The starting design was a 116-residue nanobody against the bacterial ATP synthase epsilon chain.

Target: MKFFLEIITPERLAYKDEVDMVTAPTARGIIGVLAHHVPLFTRLLDGEVKITKGSEEFFLAIGGGFMEVTKDRVSILVTRAVHARELNEVEIKKAESRARDALSRGVKGAELVEAQSLLRRTLLEMKVVRRKRLVIH

Starting design: EVQLVESGGGLVQAGGSLRLSCAASGSISGIRFMGWYRQAPGKQRVVVASINSAGNTQYSNSVKGRFTISRDNAKNTVYLQMNSLKPEDTAVYYCWLYDSSSNMYWGQGTQVTVSS

The two are predicted to dock like this:
Amino acid sequence: MKFFLEIITPERLAYKDEVDMVTAPTARGIIGVLAHHVPLFTRLLDGEVKITKGSEEFFLAIGGGFMEVTKDRVSILVTRAVHARELNEVEIKKAESRARDALSRGVKGAELVEAQSLLRRTLLEMKVVRRKRLVIH
Amino acid sequence: EVQLVESGGGLVQAGGSLRLSCAASGSISGIRFMGWYRQAPGKQRVVVASINSAGNTQYSNSVKGRFTISRDNAKNTVYLQMNSLKPEDTAVYYCWLYDSSSNMYWGQGTQVTVSS
Repeated sequence: MKFFLEIITPERLAYKDEVDMVTAPTARGIIGVLAHHVPLFTRLLDGEVKITKGSEEFFLAIGGGFMEVTKDRVSILVTRAVHARELNEVEIKKAESRARDALSRGVKGAELVEAQSLLRRTLLEMKVVRRKRLVIH
Repeated sequence: EVQLVESGGGLVQAGGSLRLSCAASGSISGIRFMGWYRQAPGKQRVVVASINSAGNTQYSNSVKGRFTISRDNAKNTVYLQMNSLKPEDTAVYYCWLYDSSSNMYWGQGTQVTVSS
């Protein structure tokens, strides 16, 4: 049984389709949503979203936001959403190195927060980009 | 066409309060979400608070307990009460609306500056 899923960022409607399941990182843990899930409006953390449609799985790296579940629709409102196929492992490693360099220099205040955030983001993106290499025969 | 007009921004000292307002006008086909995003210089626009059509609210962790989003359905207006403001709250705050036809609308933004 399917439901409508929308993933919404400030820039665009990043995903819209009928799907079988969506798995999302909430403050209380990772939850899976199927059709006819009880109503829910909850905060989402930075993390991995998995979308299941038939035999296919799609993975996205998201920034934090919110998820609303209704009778026939799930809406995910997030800061950003990037499909695994859009990620470049070389660029992610470069960004990770910049963040680690900043932290090793002992940056403080806003620069420290930026470096920590960039590091968390790049570690998440590395996890997501490596998901697209998982093929089961 | 939907138009969003923000007001209430300004300069405030740390620990102070501001109340933002955003009025929606025009051909609104139904409001599924209204809310606030903010963008600090050089940063991505990030979600601050959202309210759905049932009146349920959610907040980013950085503002929870300090900010309150509310809505006047008769006026198609959303408010953000911002208390205990910190310099880290300095940003352009954008009103946001998502309607029943899956259209996204943004306000022009209002500057909030919190001095120490």

All structures and binding effects here were inferred by computation, not observed. Numbering is sequential along each chain, rather than by an antibody scheme.

The binder lay mostly across the target's strands. Its Phe33, in CDR1, rested against target Phe41, Glu68, Ser75 and Leu77, while CDR2 covered target Phe41 and Phe66. Binder Arg32 and the CDR3 residues Tyr98 and Ser102 converged on target Glu6, and the framework reached target Pro10, Thr79 and Glu114.

## Trial 1

The binder's first swaps were arginine 32 to tyrosine, asparagine 52 to lysine and methionine 104 to valine. The originals had contacted target Glu6, Glu68 and Ile8, respectively, among others. Predicted binding was greatly reduced, and no reliable pose emerged. Removing the salt bridge to Glu6 may have contributed.

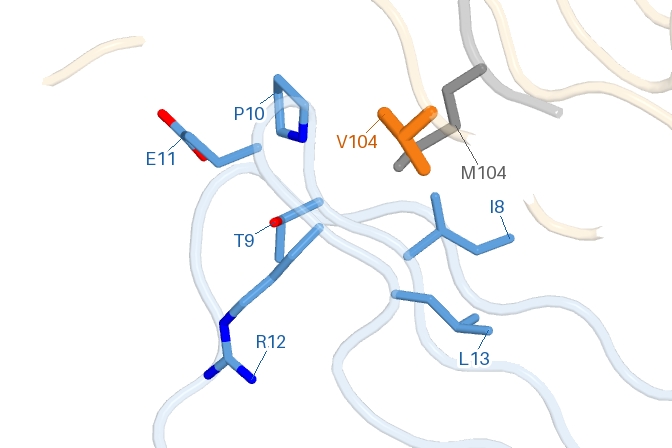
Methionine 104 to valine near target Ile8 and Arg12, with the old side chain gray, the new orange and target residues blue. Here and below, any dashes link polar atoms that lie close in one sampled model; only those that persist from model to model count as bonds in the text.

## Trial 2

This trial changed serine 50 to lysine and tyrosine 98 to glutamate. The serine had touched target Phe66, and the tyrosine target Glu6 and Ile8. The variant was far inferior by the score and could not be placed with confidence. Charges beside a hydrophobic ring and a like-charged acid were plausible causes.

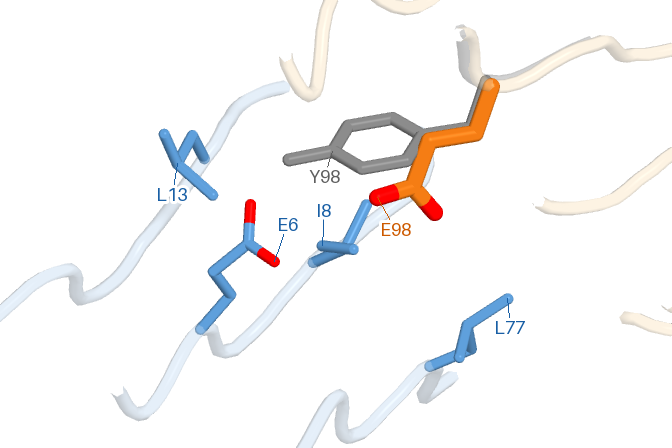
Tyrosine 98 to glutamate, overlaid on the earlier pose, near target Glu6 and Ile8.

## Trial 3

Arginine 32 to glutamine came with serine 50 to tryptophan, replacing partners of target Glu6 and Phe66. The predicted effect was negative. The glutamine hydrogen-bonded to target Arg73, and the tryptophan lay against target Phe66 and Leu77. The lost salt bridge, or disturbed CDR2 contacts with target Phe41, may have outweighed these gains.

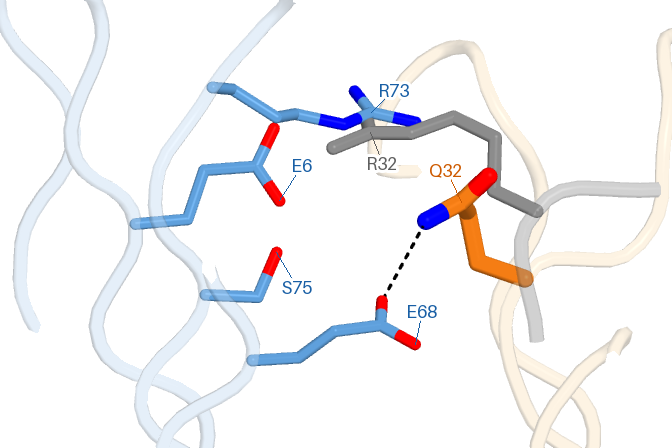
Arginine 32 to glutamine near target Glu6, Arg73 and Ser75.

## Trial 4

CDR2 received serine 50 to proline, asparagine 56 to glycine and glutamine 58 to isoleucine. Together the originals had covered target Phe41, Thr42 and Phe66, with the glutamine also hydrogen-bonding to the target backbone. Predicted binding was improved, and all three were carried forward. Proline and isoleucine each met both phenylalanines, while glycine only grazed Phe41. Nonpolar packing probably suited this aromatic patch, though no swap was isolated.

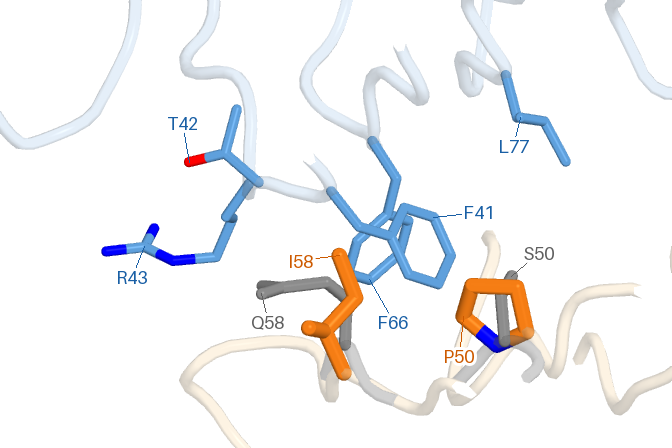
Glutamine 58 to isoleucine and serine 50 to proline near target Phe41 and Phe66.

## Trial 5

Glycine 30 to serine altered a CDR1 position with no consistent target contact. Predicted binding was essentially unchanged, and the swap was not kept. Serine found no steady partner either, which likely explains the result.

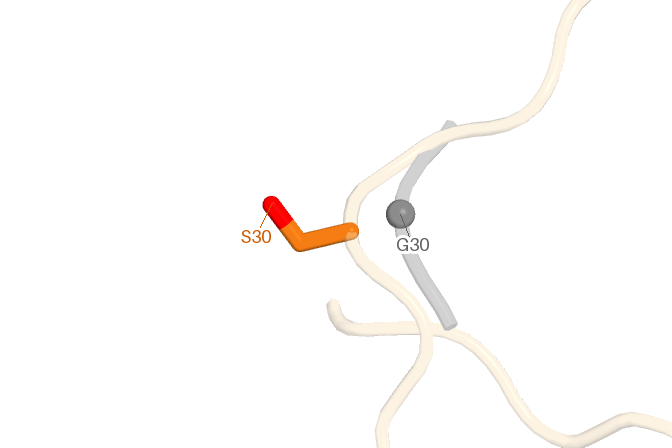
Glycine 30 to serine, with no target residue close enough to draw.

## Trial 6

The swaps were arginine 32 to lysine, asparagine 52 to serine and methionine 104 to leucine. Their target contacts had included Glu6 and Ser75, Phe41 and Glu68, and Arg12, respectively. The variant was expected to be a weaker binder than the best design so far. The bonds to Glu6 and Glu68 survived but those other contacts did not, suggesting that shape mattered alongside charge and polarity.

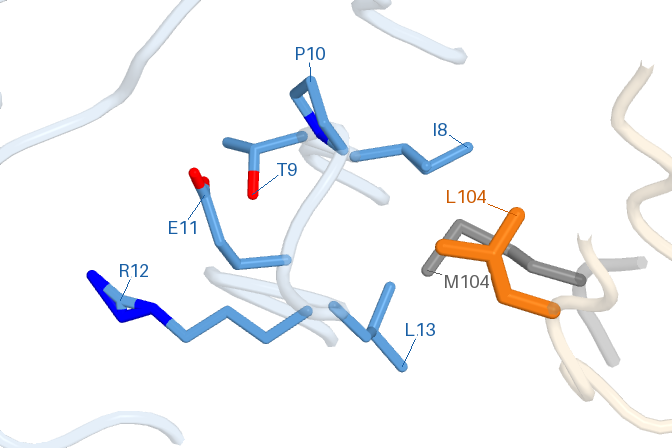
Methionine 104 to leucine near target Thr9, Pro10 and Arg12.

## Trial 7

Tyrosine 98 to valine replaced a side chain that had hydrogen-bonded to target Glu6 and leaned on target Ile8. The swap was predicted to be damaging. Valine scarcely reached Ile8, so both the ring's reach and its hydroxyl were probably useful.

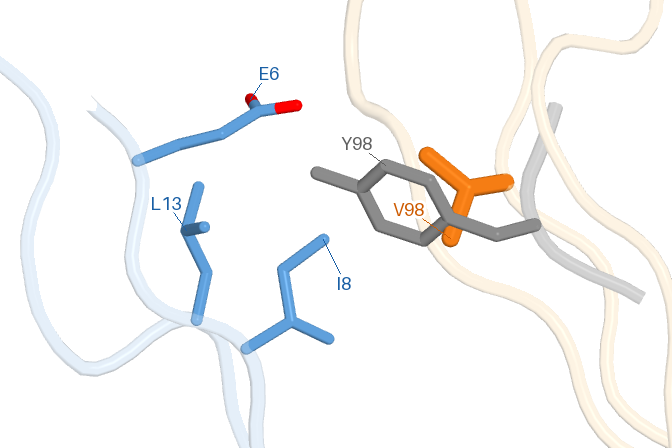
Tyrosine 98 to valine near target Glu6 and Ile8.

## Trial 8

This trial combined threonine 57 to valine, tyrosine 59 to glycine and serine 102 to asparagine. The first two had only brushed the target, whereas the serine had hydrogen-bonded to target Glu6 and Lys16. The set was predicted to be tolerated, without gain, and was not kept. The asparagine settled against target Leu13, perhaps offsetting the lost bonds.

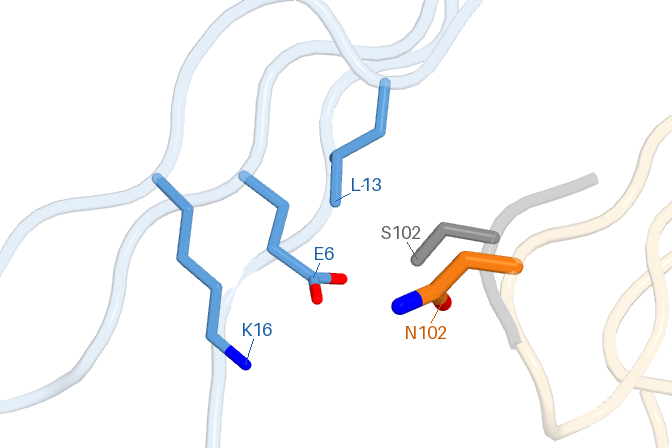
Serine 102 to asparagine near target Glu6, Leu13 and Lys16.

## Trial 9

CDR3 received serine 102 to glutamine and methionine 104 to glutamine. The serine had bonded to target Glu6 and Lys16, and the methionine had touched target Arg12. The variant was superior by the score and became the best design so far. Binder Gln102 kept the Glu6 bond and reached target Phe4 and Leu13, while binder Gln104 met target Ile8 and hydrogen-bonded to the target's Thr9 backbone. Glutamine's length and polar tip may have helped at either site.

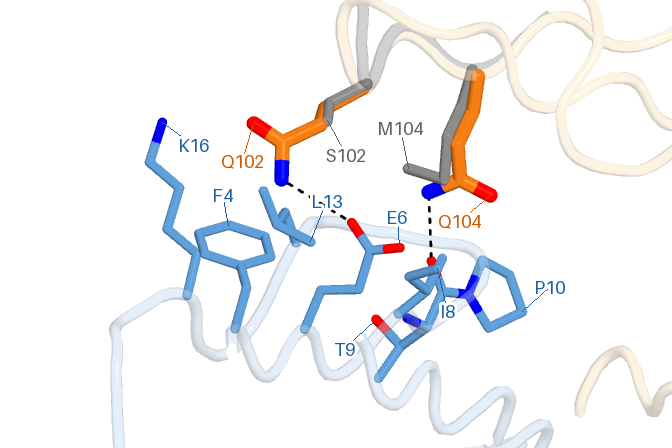
Methionine 104 and serine 102, each to glutamine, near target Phe4, Glu6, Thr9 and Leu13.

## Trial 10

The swaps were phenylalanine 33 to valine, glycine 56 to leucine and tyrosine 98 to glycine. The phenylalanine had touched target Phe41, Glu68, Ser75 and Leu77, the tyrosine target Glu6 and Ile8, and the glycine very little. Predicted binding was sharply reduced. Leucine reached Phe41, but apparently could not compensate for two nearly vacated aromatic sites.

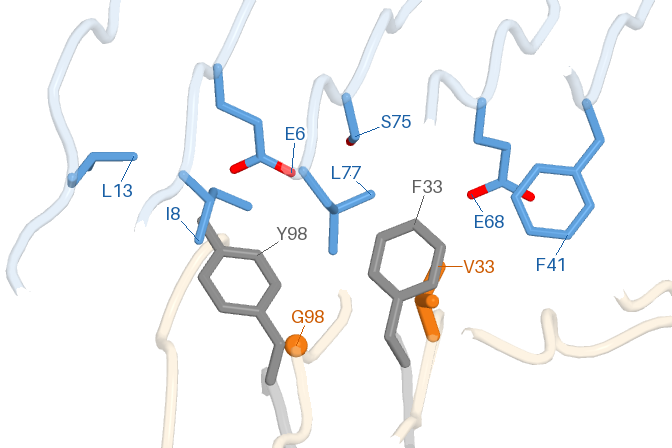
Phenylalanine 33 to valine and tyrosine 98 to glycine near target Glu6, Ile8, Phe41 and Leu77.

## Trial 11

Tyrosine 59 to glutamate changed a residue that had skimmed target Arg43 and Phe66. The swap was predicted to be advantageous and was carried forward. The glutamate's backbone hydrogen-bonded to Arg43, and binder Lys64 also came against that arginine. The added negative charge may have eased the approach of these two positive groups.

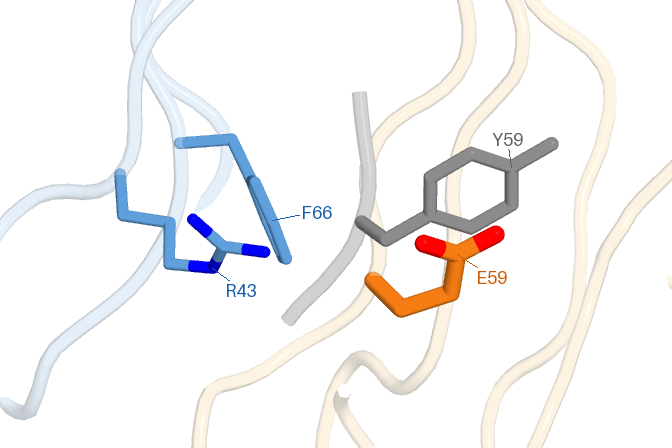
Tyrosine 59 to glutamate near target Arg43 and Phe66.

## Trial 12

Isoleucine 58 to phenylalanine was paired with tyrosine 98 to valine. The isoleucine had covered target Phe41, Thr42, Arg43 and Phe66, and the tyrosine target Glu6 and Ile8. The predicted effect was negative. Phenylalanine kept the same partners, whereas valine lost the tyrosine's. Given trial 7, valine could account for the decline.

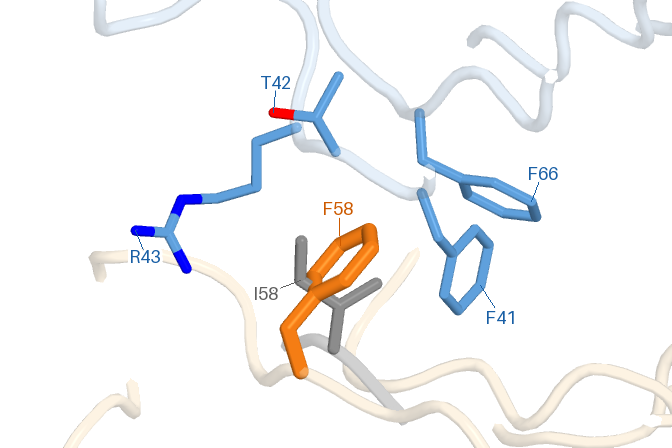
Isoleucine 58 to phenylalanine near target Phe41, Arg43 and Phe66.

## Trial 13

This trial made phenylalanine 33 to methionine, proline 50 to arginine and asparagine 52 to aspartate swaps. All three originals had touched target Phe41, and the asparagine had bonded to target Glu68. A much weaker binder was expected. Arginine formed a salt bridge with Glu68, but aspartate put a like charge beside it, and methionine retained only target Leu77. Repulsion and lost packing probably dominated.

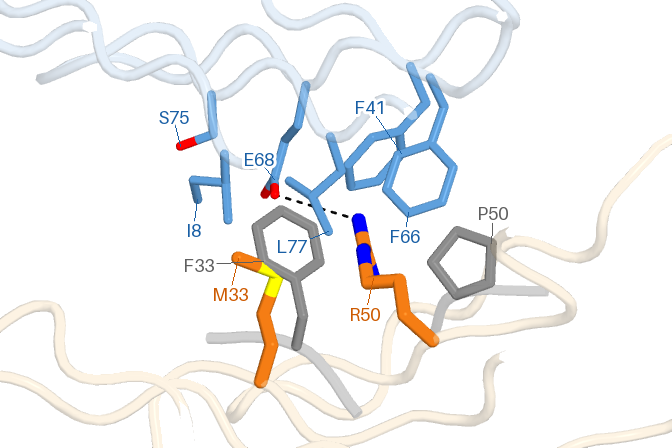
Proline 50 to arginine and phenylalanine 33 to methionine near target Phe41, Glu68 and Leu77.

## Trial 14

Phenylalanine 33 to tyrosine added a hydroxyl to the ring among target Phe41, Glu68, Ser75 and Leu77. Predicted binding was about unchanged, so phenylalanine stayed. Tyrosine hydrogen-bonded to Glu68 and Ser75 but lost Phe41, and binder Arg32 lost its own Ser75 bond. Gains and losses seemingly cancelled.

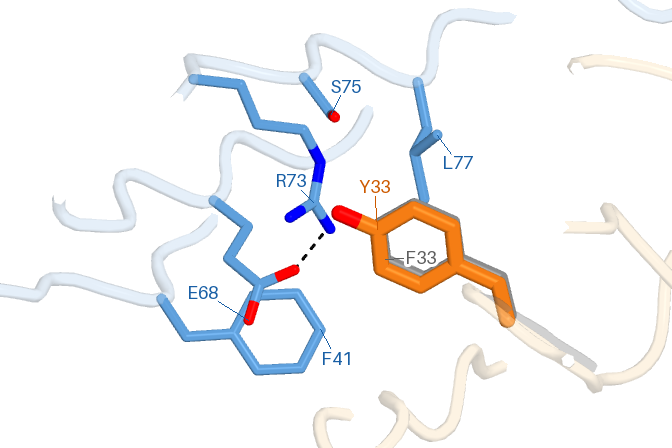
Phenylalanine 33 to tyrosine near target Phe41, Glu68 and Ser75.

## Trial 15

The swaps were glycine 56 to phenylalanine, threonine 57 to asparagine and isoleucine 58 to valine. Only the isoleucine had made substantial contacts, including target Phe41 and Phe66. The variant was inferior by the score. Its contacts were the same as before and did not explain the decline.

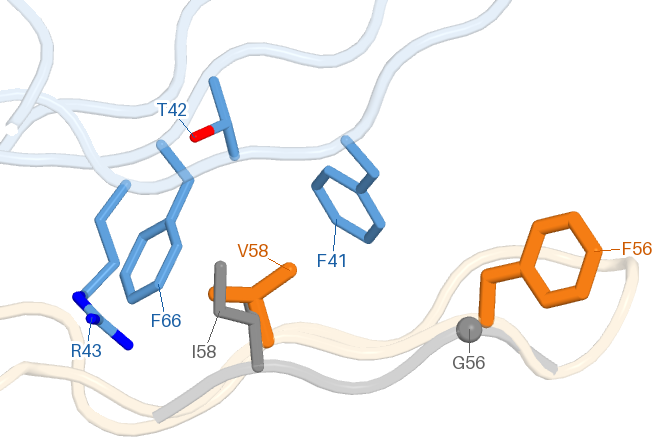
Isoleucine 58 to valine and glycine 56 to phenylalanine near target Phe41 and Phe66.

## Trial 16

Phenylalanine 33 to histidine came with threonine 57 to tyrosine. The phenylalanine had spanned target Phe41 and Leu77, while the threonine had hardly reached Phe41. Predicted binding was reduced. The tyrosine remained peripheral, and histidine made only a hydrogen bond to target Glu68, probably a poor exchange for hydrophobic packing.

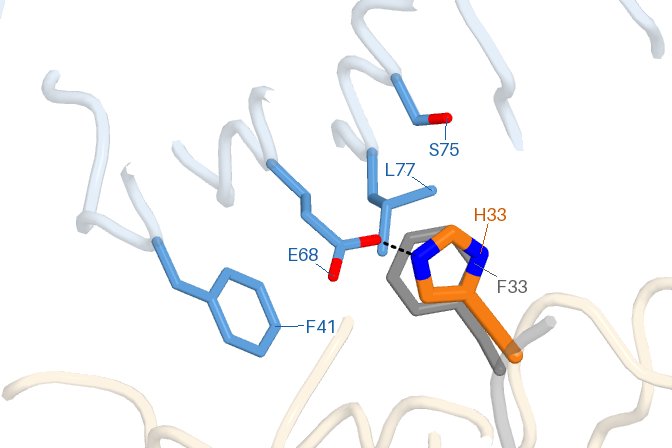
Phenylalanine 33 to histidine near target Phe41, Glu68 and Leu77.

## Trial 17

Tyrosine 98 to asparagine replaced the ring beside target Glu6 and Ile8. The predicted effect was strongly negative. Asparagine only grazed Ile8, and binder Gln102 lost contact with target Leu13. The amide was apparently too short to take over the Glu6 bond.

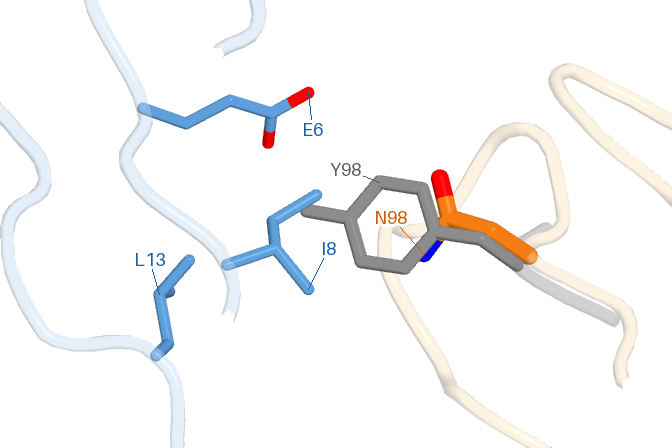
Tyrosine 98 to asparagine near target Glu6, Ile8 and Leu13.

## Trial 18

Phenylalanine 33 to serine and asparagine 52 to phenylalanine changed two partners of target Phe41 and Glu68. The pair was predicted to be highly damaging. The new ring touched both but could not hydrogen-bond to Glu68, and serine made no lasting contact. A neighbouring ring seemingly could not stand in for the original.

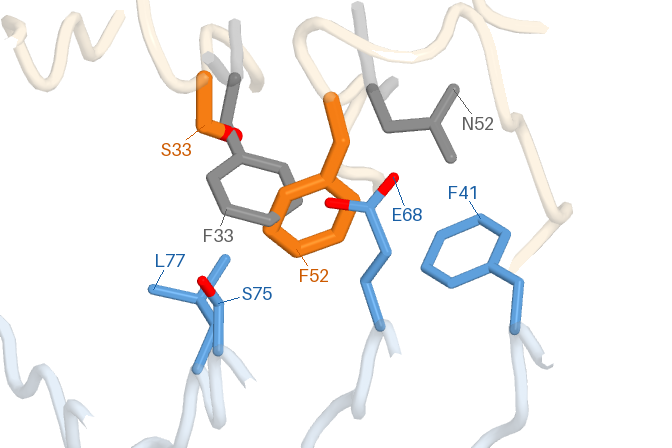
Asparagine 52 to phenylalanine and phenylalanine 33 to serine near target Phe41, Glu68 and Leu77.

## The final design and what the target favors

The best design overall came from trial 11 and was far superior to the start by the score. It carried Pro50, Gly56, Ile58, Glu59, Gln102 and Gln104, and its interface was modelled with confidence.

Final design: EVQLVESGGGLVQAGGSLRLSCAASGSISGIRFMGWYRQAPGKQRVVVAPINSAGGTIESNSVKGRFTISRDNAKNTVYLQMNSLKPEDTAVYYCWLYDSSQNQYWGQGTQVTVSS

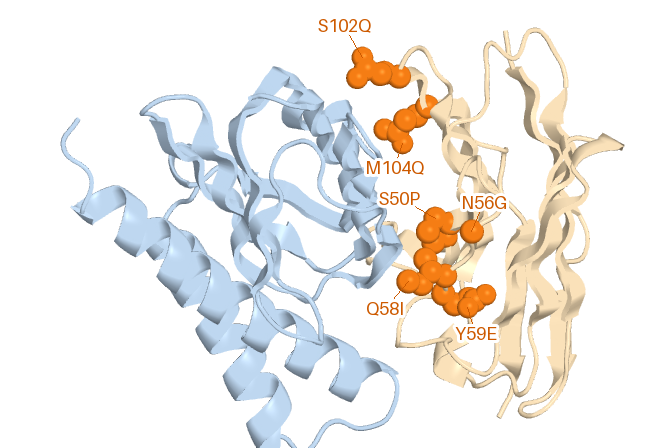
The final complex, with the target pale blue, the binder pale orange and side chains that differ from the start as orange spheres.

The predictions favored two aromatic anchors on the binder: tyrosine at 98, reaching target Glu6 and Ile8, and phenylalanine or tyrosine at 33, against target Leu77 and its neighbours. They also favored glutamate at binder position 59, near target Arg43.

Other preferences rested on combined swaps. Nonpolar Pro50 and Ile58 in the binder, accompanied by Gly56, suited target Phe41 and Phe66. Glutamines at binder positions 102 and 104 offered reach and hydrogen bonds to target Glu6 and Thr9. Binder Arg32 and Asn52 appeared worth keeping as partners for target Glu6 and Glu68.

The predictions disfavored shrinking either anchor, and sets that placed an acid beside target Glu6 or Glu68 or a large residue at binder position 50. New polar contacts did not rescue variants that gave up an anchor's packing.